# Editing a minibinder against L-2-amino-thiazoline-4-carboxylic acid hydrolase

The target was L-2-amino-thiazoline-4-carboxylic acid hydrolase from Alphaproteobacteria.

Target sequence: MDDFRKLLRDAMKSRAMVYEAAFDEMRKEIGDGKAREIMARTIYRRGAAIAHNFAPHAPADLAGLRDAFLKFIPDAEAQFGPEVVRCTDEVLEIRFHTCPLKEAWMEAKLPVETVETLCELAGSVDKGTFETAGFDIEVDTWKPGRSTCCHLTITPGRPAPAAAL

Starting binder sequence: SELRRRTDELARQFEAETDPERRLILAANAMIGYKADGDHIKGSEMYDAFAEAAEAVGSNPLILAHGRRIADAYLLYV

The predicted pose of the binder on its target:
């Protein structure tokens, strides 16, 4: 990876290590269940804040959403390796082949169960983004033994209320 | 907004510019402007434009200097 691309990836890894530290400190103080709940809600809220980038495609323009999402990812191929598995009027499925966040946690030699948990919590960003934009989404995050990272399955959301006359 | 108008001007200057070093700087500045404006799609497109300009410049200290600026802007506005 080129030196300047590594600077971008290192910035994402820095954020990943803040997530790990915050989760671990909260887990110690208020227990695993409450720590998970707060972290997931925090990361969801972050995703909701950027949903406006995708709202023009809601509730059903999945091809437009695909194109916008791929453009949204800086240096997408190098940083995340996104693959559009399928894109129809009914479903958009995207698979990510790498993730800087997971990479940072693996490099820190965290237990694989901890990395799985952090990936699950980080996946809340996609729920926050696409639910707030007006879509339905299922996020299937990395698990030990899996070669790929997140799999996103996005389906049309409910229609907007009818416009007033 | 004034930020958006200034940023769109930087992107227009990038399209007209032929000097690889000037294109590198214009792309970085436009990327930062779009991210600050909340247009993350155009911001990422300008990151890709920066990467293209870096290939054209070759070996140059400006690539890492501005690469740090845009990586920091990504952290700040993501």
């Amino acid at each position: 990876m080129d030196d300047f691309r590594k600077l971008l990836r290192d910035a994402m890894k820095s954020r990943a290590m803040v997530y790990e530290a915050a989760f671990d400190e909260m887990r110690k103080e208020i227990g695993d269940g409450k720590a998970r709940e707060i972290m997931a809600r925090t990361i969801y809220r972050r995703g909701a804040a950027i949903a406006h980038n995708f709202a023009p495609h809601a509730p059903a323009d999945l091809a437009g959403l695909r194109d916008a999402f791929l453009k949204f990812i800086p240096d997408a191929e190098a940083q995340f390796g996104p693959e559009v598995v399928r894109c129809t009027d009914e479903v958009l499925e995207i698979r990510f082949h790498t993730c800087p966040l997971k990479e940072a946690w693996m490099e820190a030699k965290l237990p694989v169960e901890t990395v799985e948990t952090l990936c699950e919590l980080a996946g809340s960003v996609d729920k926050g983004t696409f639910e707030t934009a007006g879509f339905d989404i299922e996020v299937d995050t990395w698990k030990p033994g899996r070669s790929t990272c997140c799999h996103l399955t996005i389906t049309p959301g409910r229609p907007a209320p009818a416009a007033a006359l | 907004s004034e930020l958006r108008r200034r940023t769109d001007e930087l992107a227009r200057q990038f399209e007209a510019e032929t000097d690889p070093e000037r294109r590198l700087i214009l792309a970085a500045n436009a990327m930062i402007g779009y991210k600050a404006d909340g247009d993350h799609i155009k911001g990422s497109e300008m990151y890709d434009a920066f990467a293209e300009a870096a290939e054209a410049v070759g070996s140059n200290p400006l690539i890492l200097a501005h690469g740090r600026r845009i990586a920091d802007a990504y952290l700040l506005y993501v």

All structures were generated by a model, and all effects on binding were predicted from them rather than measured.

## Round 1: A71->L + L75->M

In binder helix 4, A71 rested against target L7, and L75 against target A11. The variant was a far poorer predicted binder than the starting design and could not be placed reliably on the target. Position 71 may favor alanine's compact methyl group, although the edits were not separated.

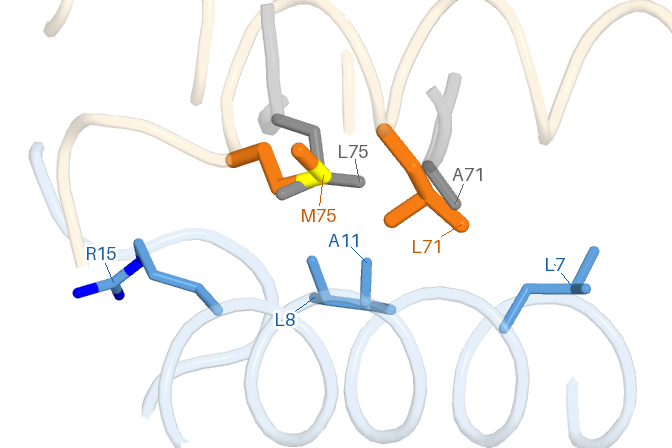
A71->L and L75->M near target L7, L8, A11 and R15, with old side chains gray, new ones orange and target residues blue. Throughout, dashed lines are the polar contacts of just the one model drawn; the text follows the consensus of the predictions, so the two can differ.

## Round 2: E45->M + D48->N + N60->E

In binder helix 3, E45 leaned on target K71, while D48 hydrogen-bonded to the backbone of target D75, close to its negative charge. N60, in helix 4, had no lasting contact. The edits gave a better predicted binder and were carried forward.

M45 still met target K71, and N48 kept the backbone bond without the opposing repulsion between two acids, a plausible source of the gain. E60, however, brought a negative charge near target D3. Binder Y74 also gained a hydrogen bond to target R15.

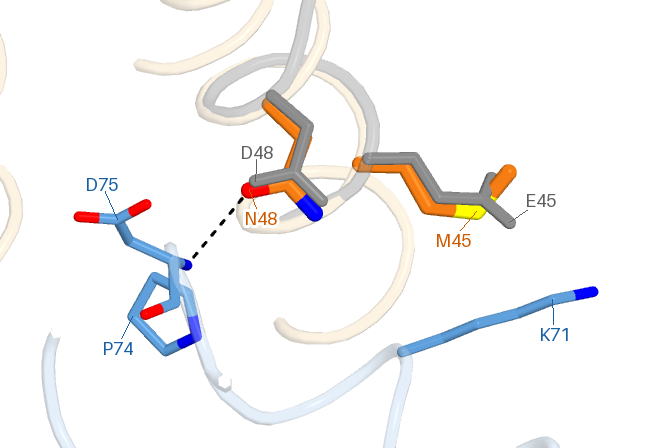
D48->N and E45->M beside target K71, P74 and D75.

## Round 3: S44->Y + V78->Q

S44, in binder helix 3, lay against target F72 and P74 and hydrogen-bonded to the F72 backbone. The terminal V78 touched target R15 and bonded through its backbone to target R46. This pair made a much poorer predicted binder than the best design so far. No dependable binding mode emerged, perhaps because tyrosine cannot put its hydroxyl where serine does.

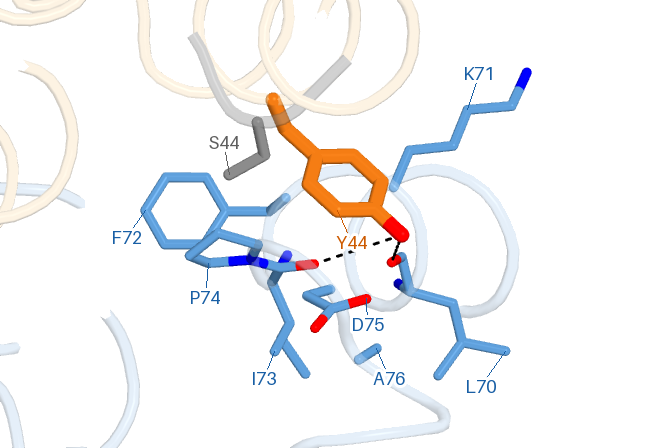
S44->Y beside the target stretch from L70 to A76.

## Round 4: S44->G + F50->Y + L64->A

Binder S44 bonded to the backbone of target F72. F50 in helix 3 and L64 in helix 4 both contacted target F4, with L64 also reaching target D3. A far poorer predicted binder resulted, and its placement was uncertain. Glycine lacks serine's hydroxyl and alanine offers less nonpolar surface than leucine, so two parts of the interface may have suffered together.

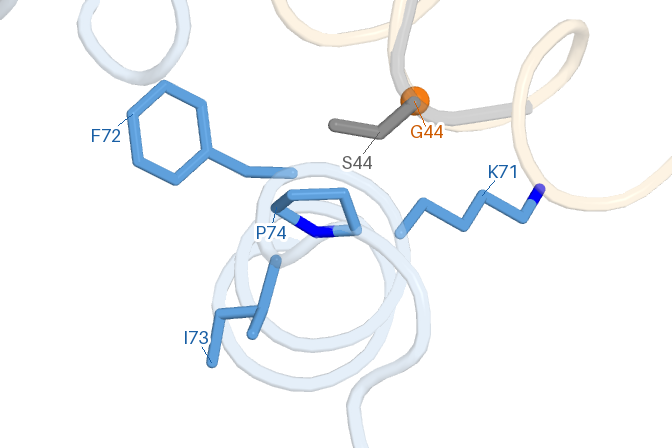
S44->G near target K71, F72, I73 and P74, with the variant superimposed on the earlier design's pose.

## Round 5: Y47->I + G67->W

Y47, in binder helix 3, lay across target L8, P74 and D75, whereas G67, in helix 4, only grazed target F4 and L7. The variant proved a much poorer predicted binder. Its contacts could not be assigned with confidence. Isoleucine may have failed to reproduce tyrosine's fit, or tryptophan may have lacked room.

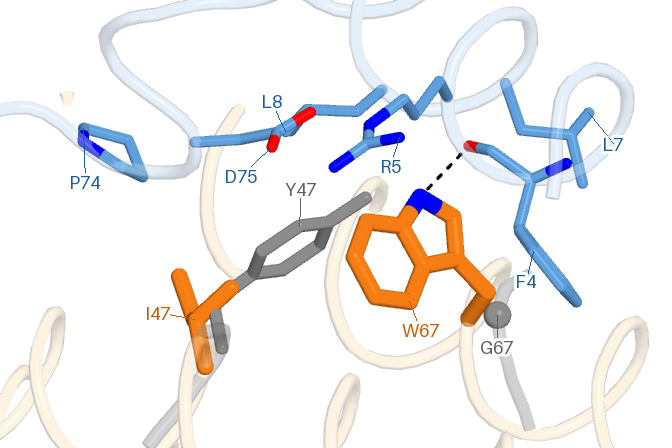
Y47->I and G67->W among target F4, R5, L7, L8, P74 and D75.

## Round 6: L64->Y + Y74->E

In binder helix 4, L64 touched target D3 and F4. Y74 contacted target L8, M12 and P74 and hydrogen-bonded to R15. Together the edits produced a better predicted binder, which became the best design so far.

Y64 kept leucine's contacts, reached target L7 and hydrogen-bonded to the F4 backbone. E74 retained target L8 and P74 but lost M12 and R15. Binder A71 now touched target L8, and binder E60 no longer sat near target D3. These contacts suggest that Y64 supplied the gain, though it was not tested alone.

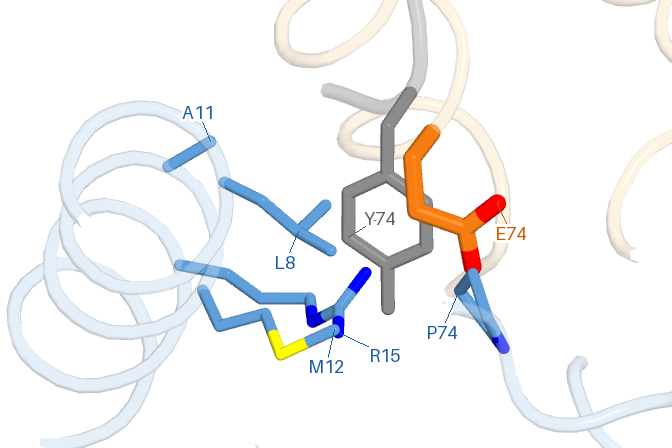
Y74->E with target L8, A11, M12, R15 and P74.

## Round 7: H40->F + Y64->W

H40, in binder helix 3, nestled against target I50, N53 and F72 and bonded through its backbone to N53. Binder Y64 touched target D3, F4 and L7 and bonded to the F4 backbone. Exchanging these rings yielded a far poorer predicted binder, with no trustworthy pose. Both edits removed or repositioned polar atoms, so an aromatic ring alone was apparently insufficient at one or both sites.

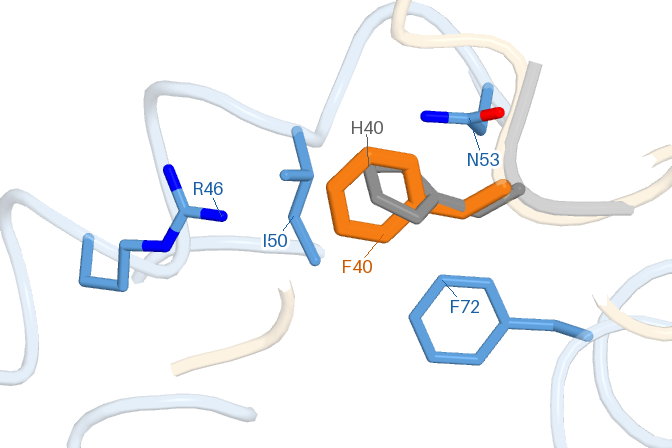
H40->F near target R46, I50, N53 and F72.

## Round 8: S44->V + L75->M

Binder S44 hydrogen-bonded to the target backbone at F72, and binder L75 met target A11 and R15. Compared with the best design so far, this was a much poorer predicted binder. Its position on the target was unresolved. Valine cannot make serine's side-chain bond, a likely cost, although methionine may have contributed.

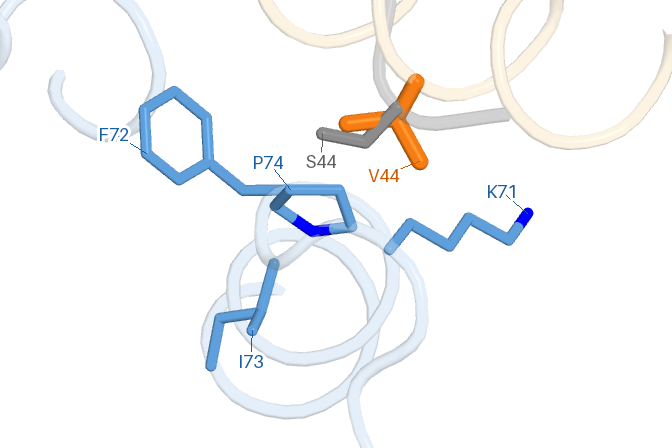
S44->V beside target K71, F72, I73 and P74.

## Round 9: K35->Y + E74->Y + L76->K

K35, in binder helix 2, brushed target F72. In helix 4, E74 touched target L8 and P74, while L76 had no consistent partner. The result was a better predicted binder, and all three edits were kept.

The restored Y74 recovered target M12, Y35 only skimmed target P74, and K76 made no lasting contact. Binder H40 gained a hydrogen bond to target N53, while binder A71 lost target L8. Tyrosine probably suited the nonpolar patch better than a charged glutamate, which may simply have been carried along in round 6.

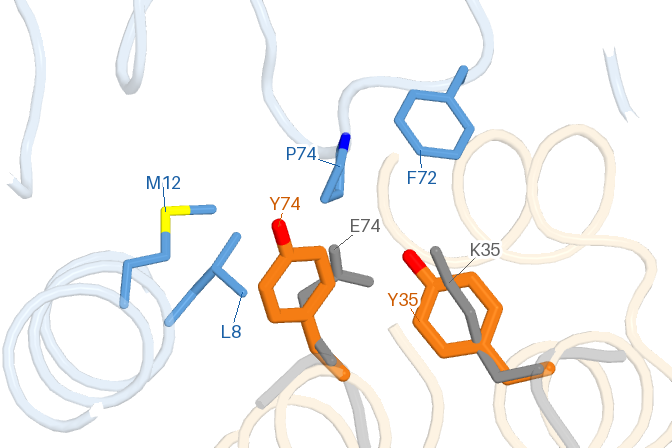
E74->Y and K35->Y with target L8, M12, F72 and P74.

## Round 10: D39->A + L75->M

D39, in a binder loop, made glancing contact with target N53. Binder L75 sat against target A11 and bonded through its backbone to target R15. This variant was a poorer predicted binder. A39 had no steady partner, while M75 kept leucine's interactions and added packing against target M12 and R15. The contacts did not readily explain the decline.

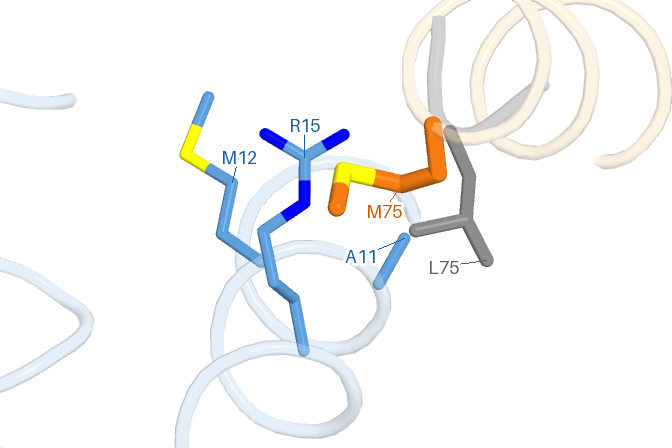
L75->M near target A11, M12 and R15.

## Round 11: I41->F + F50->L + A71->S

I41, in binder helix 3, fitted among target N53, A68, K71 and F72. Binder F50 touched target F4, and binder A71 touched target L7. The combination was a far poorer predicted binder and gave no reliable complex. Phenylalanine may have crowded the site at 41, while the other edits could have weakened nonpolar packing.

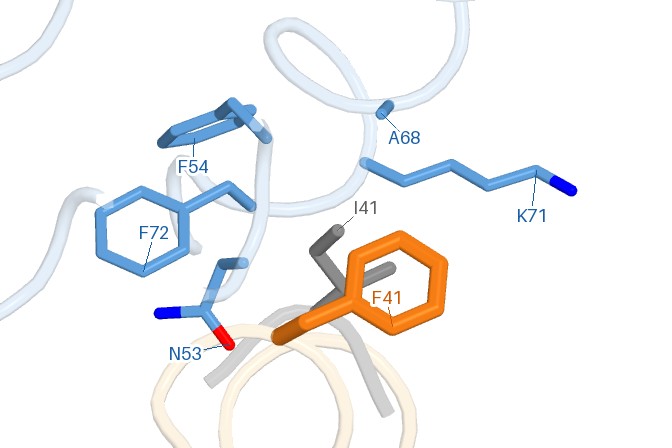
I41->F among target N53, F54, A68, K71 and F72.

## Round 12: G38->H + A54->Q + A71->V

The backbone of binder loop residue G38 bonded to target H52. A54, in helix 3, met target F4, and A71 met target L7. Enlarging all three gave a much poorer predicted binder.

Those contacts nevertheless survived. V71 added target L8 and binder Y47 added target F4, although binder R68 lost target L7. So large a decline was not evident from the contacts; strain from replacing a loop glycine or a helical alanine is one possibility.

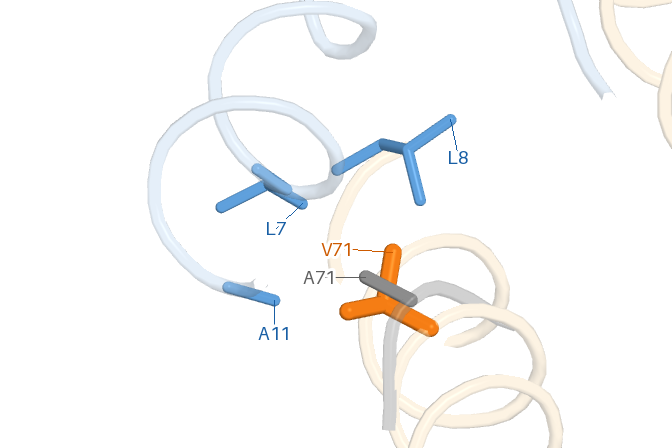
A71->V beside target L7, L8 and A11.

## Round 13: S44->L + R68->H

Binder S44 sat against target F72 and P74, and R68, in helix 4, lay along target L7. The edits left a far poorer predicted binder whose pose was uncertain. Like every other replacement at 44, leucine could not reproduce serine's short hydrogen bond to the target backbone. That suggests a shared cause, though each came with other edits.

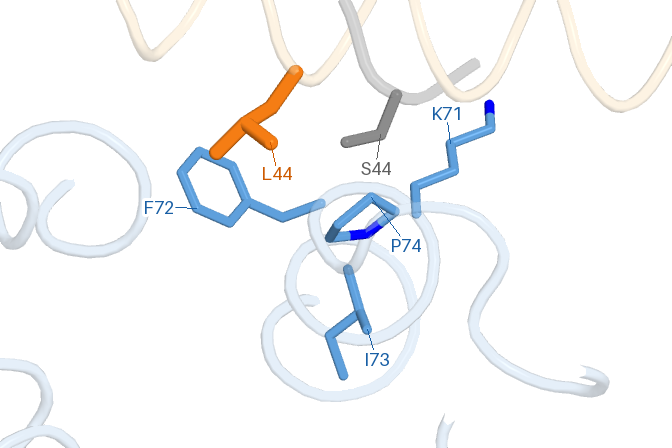
S44->L next to target K71, F72, I73 and P74.

## Round 14: D39->S + Y47->W + A51->S

Binder D39 grazed target N53. In helix 3, Y47 covered target L8, P74 and D75, and A51 touched target F4. What emerged was a much poorer predicted binder.

W47 gained target F4, R5 and a hydrogen bond to D75, but lost P74. S51 only brushed target F4 and R5, and S39 had no stable contact. Binder N48 and Y64 lost their bonds to the backbones of target D75 and F4, although Y64 gained one to D3. The differently shaped ring at 47 may have shifted its neighbors out of alignment.

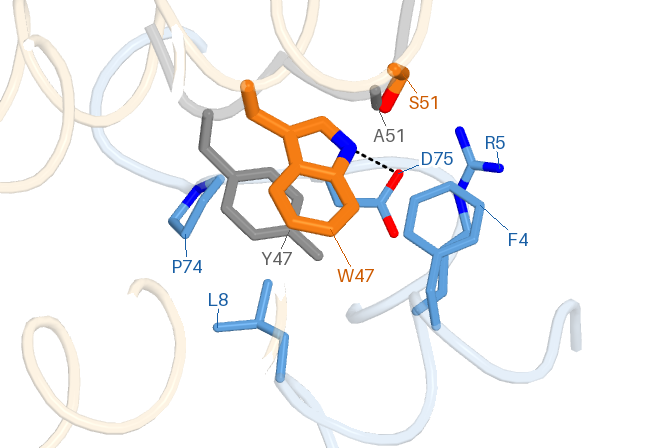
Y47->W and A51->S with target F4, R5, L8, P74 and D75.

## Round 15: A71->P + Y77->Q

In binder helix 4, A71 contacted target L7, and the backbone of Y77 bonded to target R46. The variant was a far poorer predicted binder. Neither new residue held a steady contact, binder A54 and Y64 lost target F4, and binder E60 again approached target D3. Proline, which cannot donate a backbone hydrogen bond, probably distorted the helix.

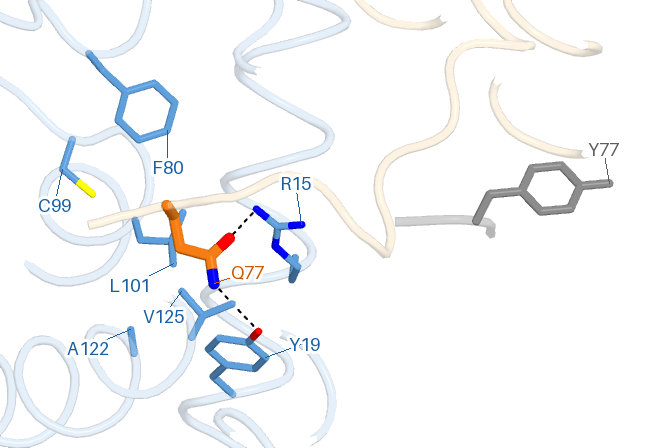
Y77->Q with target R15, Y19, F80, C99, L101, A122 and V125, the earlier binder superimposed on the new pose.

## The best design and what the target wants

The round 9 design was the best overall, a far better predicted binder than the start, with a confidently modelled interface. It carried K35->Y + E45->M + D48->N + N60->E + L64->Y + L76->K.

Final binder sequence: SELRRRTDELARQFEAETDPERRLILAANAMIGYYADGDHIKGSMMYNAFAEAAEAVGSEPLIYAHGRRIADAYLKYV

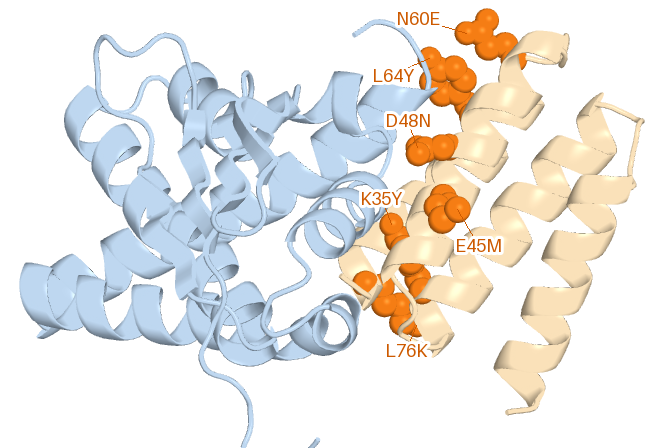
The final complex, with the target pale blue, the binder pale orange and side chains that differ from the start as orange spheres.

Because edits always came in groups, preferences at single positions remained inferences. Along binder helix 3, the predictions favored histidine at 40 and isoleucine at 41 against target N53 and F72, serine at 44 to bond to the F72 backbone, and tyrosine at 47 across target L8 and P74. At 48 they favored a neutral amide beside the acidic target D75.

Around target F4 and L7, they favored nonpolar binder residues F50, A51, A54 and I63, a small alanine at 71, and a tyrosine at 64 that both packed and hydrogen-bonded. Binder Y74 and L75 covered target L8, A11 and M12, while the binder backbone at 38, 75, 77 and 78 supplied further hydrogen bonds.

The predictions disfavored every combination that replaced binder S44, Y47 or A71, or put methionine at 75. Larger side chains that added contacts were no guarantee of better predicted binding; the favored designs kept the close fit of the small residues and the hydrogen bonds to the target's backbone.